# Designing a nanobody against a PadR-family protein

The target is a PadR N-terminal domain-containing transcription regulator from the Terrabacteria group: MVDELGRWAEPGLLVLASLADGDKHGYAITNDVAEQVGVSLGPGTLYAALSRLEERGLIEGLPAEGRRRPYRLTAAGAAELSAQASRMQRLATLSLGRLRMASA

The starting nanobody is: DVQLVESGGGLVQPGGSLRLSCAASESNLGKYFMAWYRQGPGEQRELVAVIAKNGSTSYADSVKGRFTISRDNAKNMVYLLMSNLRPEDTAVYYCNRFASPPWGQGTQVTVSS

The two are predicted to dock like this:
Amino acid sequence: MVDELGRWAEPGLLVLASLADGDKHGYAITNDVAEQVGVSLGPGTLYAALSRLEERGLIEGLPAEGRRRPYRLTAAGAAELSAQASRMQRLATLSLGRLRMASA
Amino acid sequence: DVQLVESGGGLVQPGGSLRLSCAASESNLGKYFMAWYRQGPGEQRELVAVIAKNGSTSYADSVKGRFTISRDNAKNMVYLLMSNLRPEDTAVYYCNRFASPPWGQGTQVTVSS
């Protein structure tokens, strides 16, 4: 298990989030993540994440249309995304609450 | 917003079975990921099962092999077939489109000898 801040920003989670609103090929995922989250996923990082997620059954590749292969979020991927989003939301609520209560 | 009504709960002995139903009043459930959640006494609500538009499914580890989520798009219904029930399955069960408030009242399942 990852013990550092970087694990909640893992490229896999960003890919799942992008596919939650529709099937996308790799370039569309990269653009969506950059636009919505402000994170630039490099091609190597993106395709490694896609490979890992597909191997775990969290996404599935669809038949290619031309040179591009779209991906789709599976039920398992949706469940994983929901679990991680919930944990992040609890941490955010805790963190902001503690900051609000802190004295100067 | 879609109104979802859960039913089919009850008191059952360990090892028993129940089928829960989720009815939608006005939307085509077939367009969505649909999910069953449960909340035991003093516990947080947990995701139990998910069914995708294309029929693929996913289950929490605690219920794999015992619970089956399904849908009947013609009847606008989602089901949870629960088999080999255990006391730890005791909870209020809710269906939802991925934790989208408001939640229904749920249906109580009690597994007790």
């Amino acid at each position: 298990m990852v013990d550092e801040l970087g694990r909640w920003a893992e490229p896999g989670l960003l890919v799942l989030a992008s596919l939650a609103d529709g099937d996308k090929h790799g370039y569309a995922i990269t653009n969506d993540v950059a636009e919505q989250v402000g994170v630039s996923l490099g091609p190597g990082t993106l395709y490694a994440a896609l490979s890992r997620l597909e191997e775990r059954g969290l996404i599935e590749g669809l038949p290619a249309e031309g040179r591009r292969r779209p991906y789709r979020l599976t039920a398992a991927g949706a469940a994983e995304l929901s679990a991680q989003a919930s944990r992040m939301q609890r941490l955010a609520t805790l963190s902001l609450g503690r900051l609000r209560m802190a004295s100067a | 917003d879609v109104q979802l009504v859960e039913s089919g709960g009850g008191l059952v002995q360990p090892g028993g079975s129940l089928r829960l139903s989720c009815a939608a009043s006005e939307s085509n459930l077939g367009k969505y990921f649909m999910a069953w959640y449960r909340q035991g006494p003093g516990e947080q609500r947990e995701l139990v099962a998910v069914i995708a538009k294309n029929g693929s499914t996913s289950y929490a580890d605690s219920v794999k092999g015992r619970f089956t989520i399904s849908r009947d798009n013609a009847k606008n219904m989602v089901y949870l077939l629960m088999s080999n029930l255990r006391p730890e399955d005791t909870a209020v069960y809710y269906c939802n489109r991925f934790a989208s408030p408001p939640w229904g009242q749920g249906t109580q399942v009690t597994v007790s000898s």

The site centers on the target's A75, A76, A78, A79 and S82, along a helix, with L73 and T74 on the preceding strand. The binder meets it with F33 in CDR1, framework residue L47, V50, A52 and S58 in CDR2, and F98 in CDR3. Numbering is sequential along each chain and follows no antibody scheme.

All structures and outcomes here come from computed predictions, not from binding measurements. Each variant is made from, and compared with, the best design so far, called the working design.

## Variant 1

Problem: Binder F98 rests against target A78 and S82. What does F98S do?

Solution: The change is predicted to destabilize the complex, and no reliable binding pose emerges. Serine is probably too small and polar to cover this part of the helix. F98 stays.

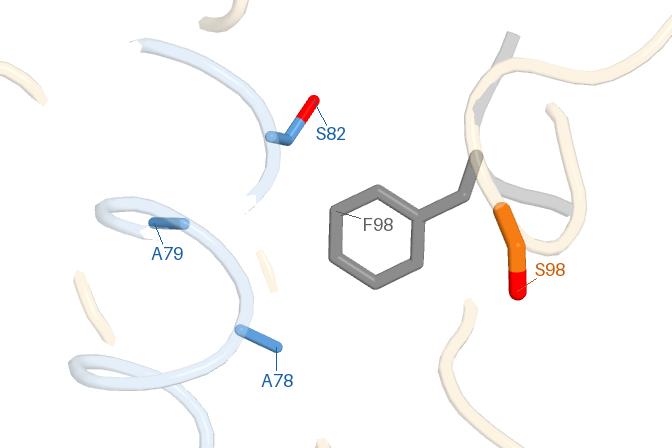
F98S, laid onto the earlier design's pose near A78, A79 and S82, with the old side chain gray, the new one orange and target residues blue. These views use one predicted model apiece and draw its polar contacts as dashes; the description keeps to bonds found in a majority of the models.

## Variant 2

Problem: Binder S58 lies against target A75 and A76. How does S58A fare?

Solution: Predicted stability is essentially unchanged. Alanine touches the same residues, which suggests that the serine hydroxyl adds little here. The working design keeps S58.

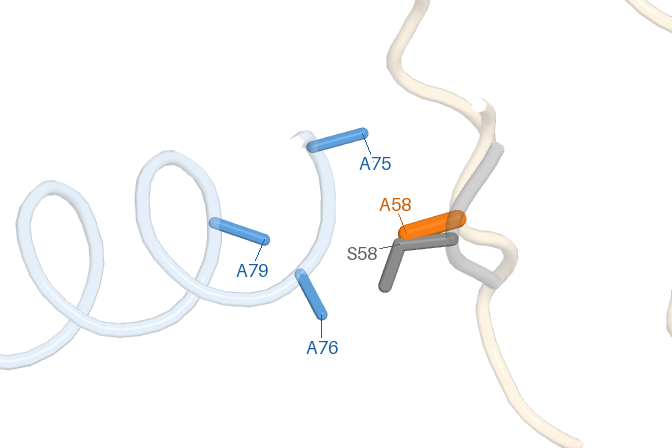
S58A beside target A75, A76 and A79.

## Variant 3

Problem: Binder F33 covers target L73, T74, A75 and A78, and A52 meets A75. Binder N54 grazes E60 and R72, while S56 grazes A75. What follows from F33Y/A52L/N54Q/S56T?

Solution: Together they are predicted to destabilize the complex, leaving its arrangement uncertain. Every replacement is larger, so crowding is plausible, but no single change can be blamed. None is kept.

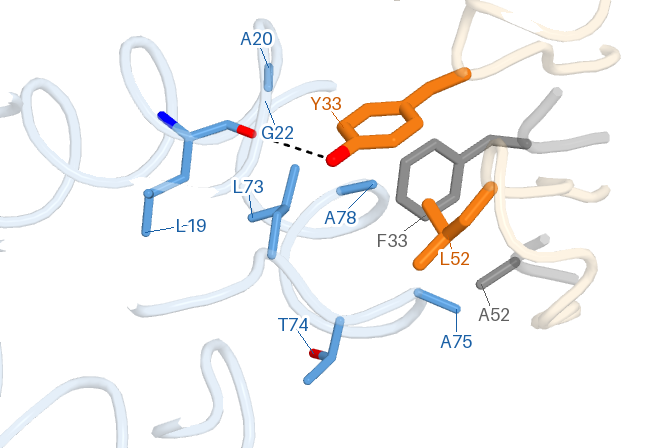
F33Y and A52L with target L19, A20, G22, L73, T74, A75 and A78.

## Variant 4

Problem: Binder A52 sits against target A75, and N54 lies at the edge of E60 and R72. What about A52F/N54D?

Solution: This pair is also predicted to destabilize the complex and is dropped. The binder cannot be placed with confidence. A ring may not fit where a methyl group sat, or aspartate may be repelled by E60.

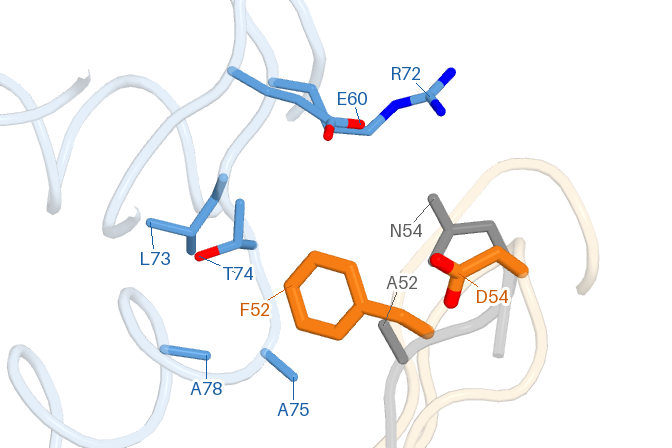
A52F and N54D with target E60, R72, L73, T74, A75 and A78.

## Variant 5

Problem: Binder S58 contacts target A75 and A76. What is the effect of S58E?

Solution: Glutamate is predicted to destabilize the complex, and the modelled pose becomes unreliable. Alanine side chains offer a carboxylate no partner, so shedding its water against them is probably costly. The working design is still the starting sequence.

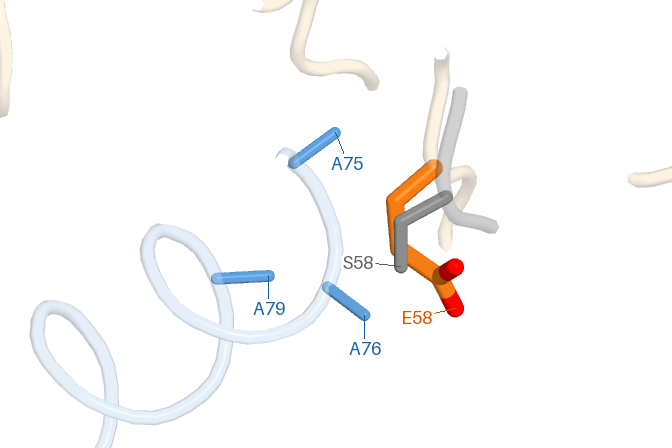
S58E beside target A75, A76 and A79.

## Variant 6

Problem: Binder F98 leans on target A78 and S82. How does F98L compare?

Solution: Leucine is predicted to stabilize the complex greatly, and F98L enters the working design. It retains contact with A78 and S82, while binder F33 loses touch with T74. The contacts alone do not explain the gain. Leucine may fit the helix surface better than a flat ring while supplying the nonpolar bulk that serine lacks.

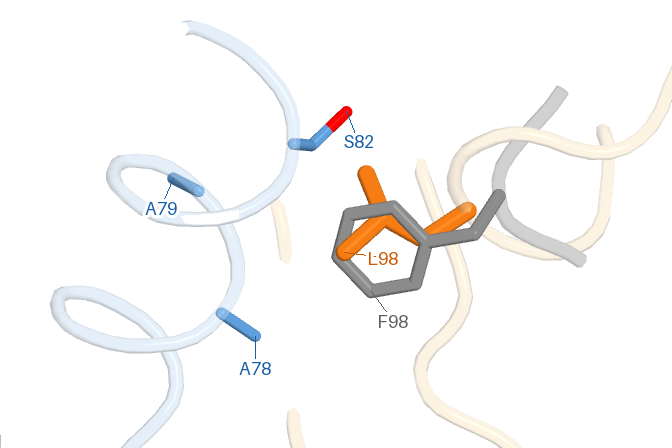
F98L beside target A78, A79 and S82.

## Variant 7

Problem: Binder F33 now touches target L73, A75 and A78, and L98 touches A78 and S82. What does F33Y/L98V do?

Solution: The prediction is a strongly destabilized complex with no dependable pose. Tyrosine may bury an unpaired hydroxyl, and the shorter valine may fall short of the helix. Their effects cannot be separated, and both are discarded.

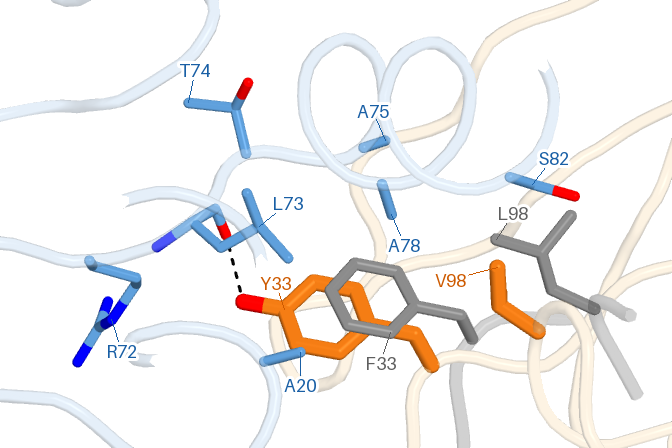
F33Y and L98V with target A20, R72, L73, T74, A75, A78 and S82.

## Variant 8

Problem: Binder F33 covers target L73, A75 and A78, while I51 has no consistent target contact. Binder S56 now hydrogen-bonds to the A75 backbone, and A99 brushes S82. How does F33M/I51V/S56K/A99L fare?

Solution: The set is predicted to destabilize the complex severely and is not kept. No trustworthy pose remains to inspect. Losing the ring at 33 or the short hydrogen-bonding side chain at 56 could each contribute.

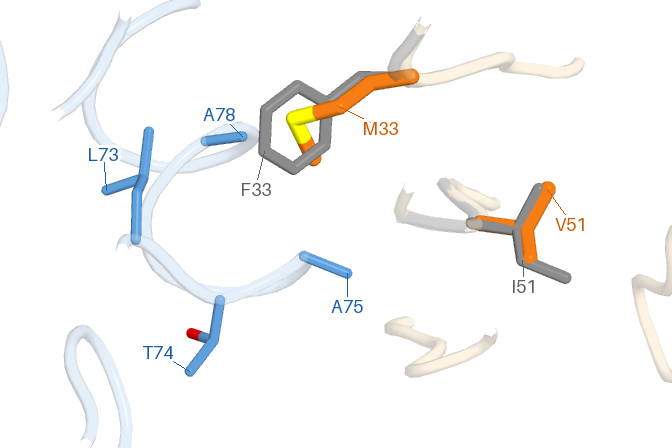
F33M and I51V, laid onto the earlier design's pose, with target L73, T74, A75 and A78.

## Variant 9

Problem: Binder F33 lies over target L73, A75 and A78, and A99 only skims S82. What comes of F33K/A99V?

Solution: A large destabilization is predicted, again without a clear pose, so the working design stands. Placing lysine's charge on a largely nonpolar patch is the likelier cause, although valine's part is not tested separately.

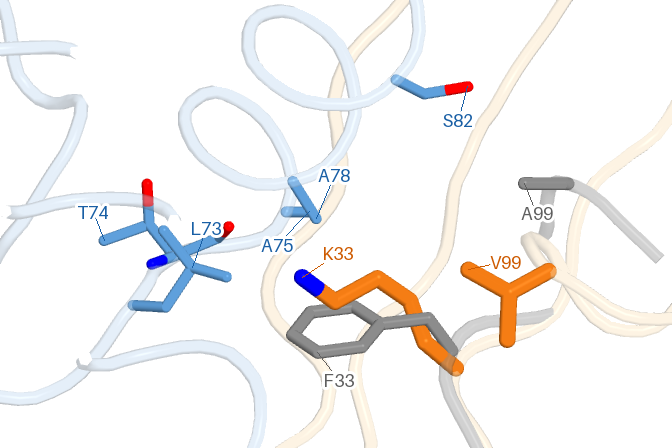
F33K and A99V, laid onto the earlier design's pose, with target L73, T74, A75, A78 and S82.

## Variant 10

Problem: In the working design, binder N54 hydrogen-bonds to target E60, and S56 to the backbone of A75. What does N54H/S56D do?

Solution: The pair is predicted to stabilize the complex, and both changes are carried forward. H54 gives up the bond to E60 and rests against R72. D56 keeps the backbone bond and also presses against A75, while binder A52 loosens its contact there.

Aspartate may suit the start of this helix, where backbone NH groups are typically free, and histidine's ring can lie along an arginine. Either change could account for the gain.

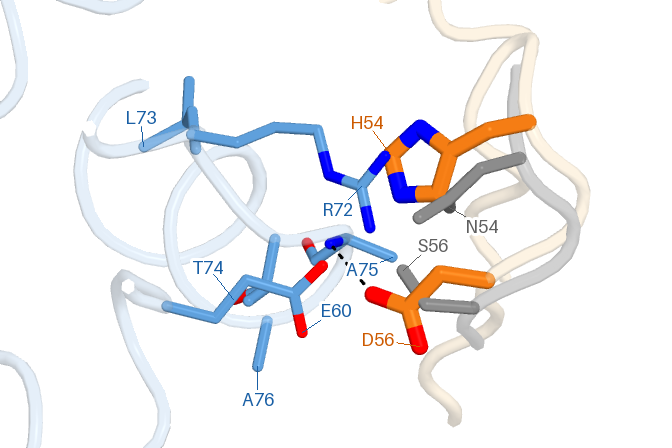
S56D and N54H with target E60, R72, L73, T74, A75 and A76.

## Variant 11

Problem: Binder F33 contacts target L73, A75 and A78, and D56 bonds to the A75 backbone. Binder S58 meets A75 and A76, and A99 grazes S82. What results from F33Q/D56E/S58N/A99L?

Solution: The variant is predicted to destabilize the complex sharply and is set aside. Q33 retains only a faint contact with L73, whereas E56 and N58 preserve their predecessors' contacts. L99 settles against S82 as L98 loses it.

New contacts form between binder Y37 and target S82 (a hydrogen bond), binder K53 and target D23 (a salt bridge), and binder Q44 and target R90. These peripheral gains apparently cannot offset the loss of central nonpolar packing.

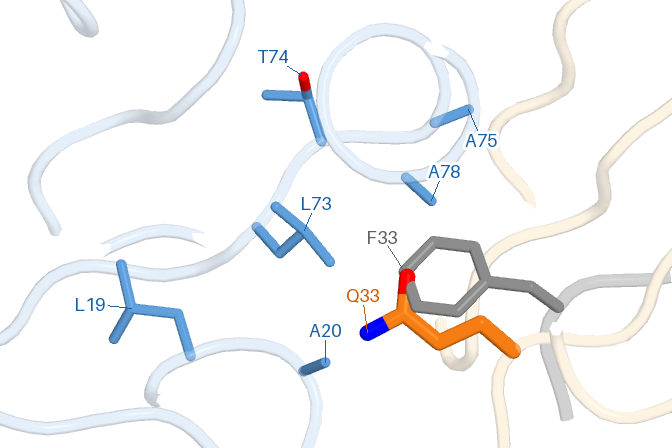
F33Q with target L19, A20, L73, T74, A75 and A78.

## Variant 12

Problem: Binder V50, A52 and D56 all face target A75, with A52 only just reaching it, while L98 meets A78 and S82. How does V50I/A52L/D56E/L98R fare?

Solution: These changes are predicted to destabilize the complex heavily, and none is retained. The pose is unresolved. Larger side chains may crowd A75, and arginine brings a charge to where leucine covered A78.

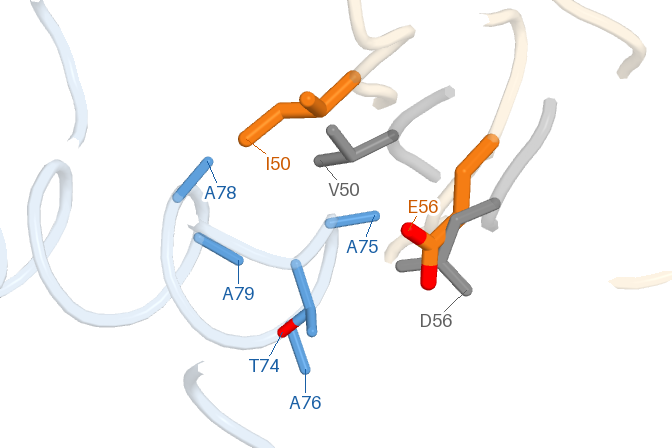
D56E and V50I with target T74, A75, A76, A78 and A79.

## Variant 13

Problem: Binder L98 contacts target A78 and S82. With H54 and D56 in place, what does L98F do?

Solution: Restoring phenylalanine is predicted to destabilize the complex, so L98 stays. The ring reaches the same residues. Leucine is thus favored in both sequence backgrounds, probably because of its shape.

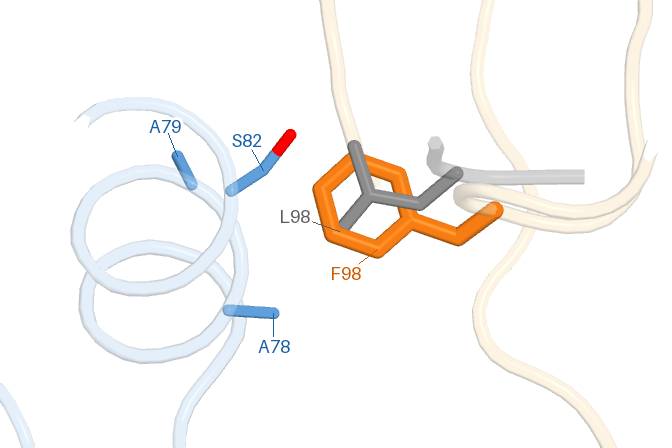
L98F beside target A78, A79 and S82.

## Variant 14

Problem: Binder N28, L29 and K31 in CDR1 make no lasting target contact, and A99 brushes target S82. What is the effect of N28P/L29I/K31P/A99G?

Solution: The complex is predicted to be about as stable as before. The new CDR1 residues also stay clear of the target, and G99 still skims S82, which probably explains the tolerance. The working design remains as it is.

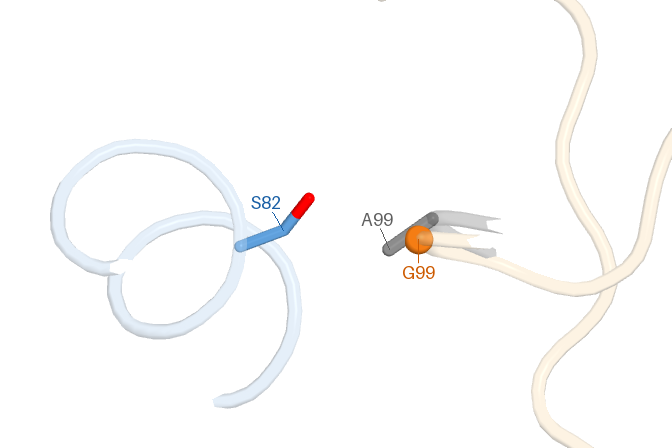
A99G beside target S82.

## Variant 15

Problem: Binder A52 grazes target A75, and K53 has no consistent partner. Binder S58 meets A75 and A76, and A99 grazes S82. What does A52G/K53R/S58F/A99G do?

Solution: The combination is predicted to stabilize the complex and becomes the working design. F58 covers A79 as well as A75 and A76, and R53 hydrogen-bonds to the backbone of target A20. Both glycines keep only light contacts.

A broad nonpolar ring plausibly suits these alanines, and arginine offers several hydrogen-bond donors to a backbone carbonyl. No change is tested alone here, so the credit belongs to the set.

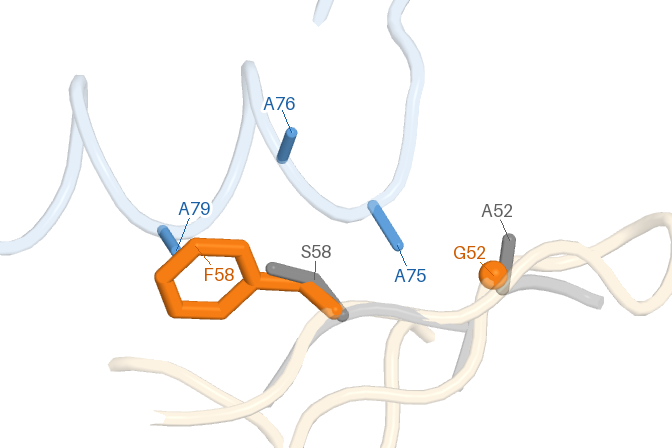
S58F and A52G with target A75, A76 and A79.

## Variant 16

Problem: Binder V50 touches target A75, while H54 lies against R72 and now also hydrogen-bonds to it. How does V50L/H54F compare?

Solution: The pair is predicted to destabilize the complex and is not adopted. L50 extends its contacts to A78 and A79, while F54 stays against R72 but cannot form the hydrogen bond. That loss, or crowding by leucine, may outweigh the added contact.

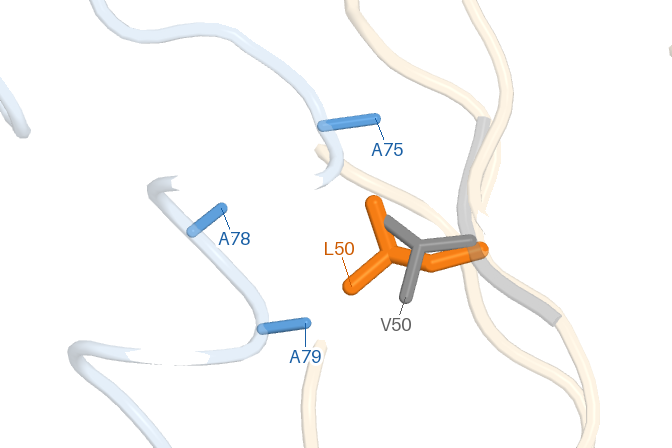
V50L beside target A75, A78 and A79.

## What this target asks of a binder

The best design overall is variant 15, which carries A52G/K53R/N54H/S56D/S58F/F98L/A99G. It has a confidently modelled interface and is predicted to form a far more stable complex than the starting nanobody.

Its sequence is: DVQLVESGGGLVQPGGSLRLSCAASESNLGKYFMAWYRQGPGEQRELVAVIGRHGDTFYADSVKGRFTISRDNAKNMVYLLMSNLRPEDTAVYYCNRLGSPPWGQGTQVTVSS

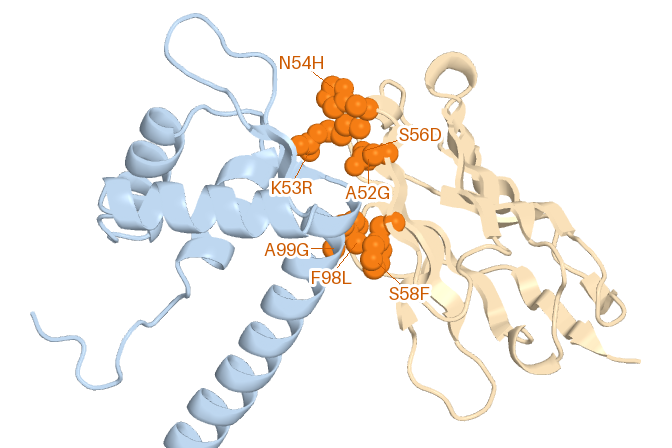
The final complex, with the target pale blue, the binder pale orange and side chains that differ from the start shown as orange spheres.

The predictions favor closely fitted nonpolar side chains over the target's alanine-rich helix. Binder F33 spans L73, T74, A75 and A78, L47 meets A79, V50 meets A75, and F58 covers A75, A76 and A79. Leucine at 98, against A78 and S82, has the clearest support because it is tested alone.

Around that core, the models favor hydrogen-bonding side chains: binder R53 to the A20 backbone, H54 to R72, and D56 to the A75 backbone. Small residues suit positions 52 and 99. These preferences all come from combined changes.

The predictions argue against serine at 98 and glutamate at 58, and prefer leucine to phenylalanine at 98. Every variant that replaces F33 or enlarges position 50, 52 or 99 also fares worse, though always alongside other changes. Extra contacts alone do not ensure a more stable predicted complex, and fit over the helix appears to matter more.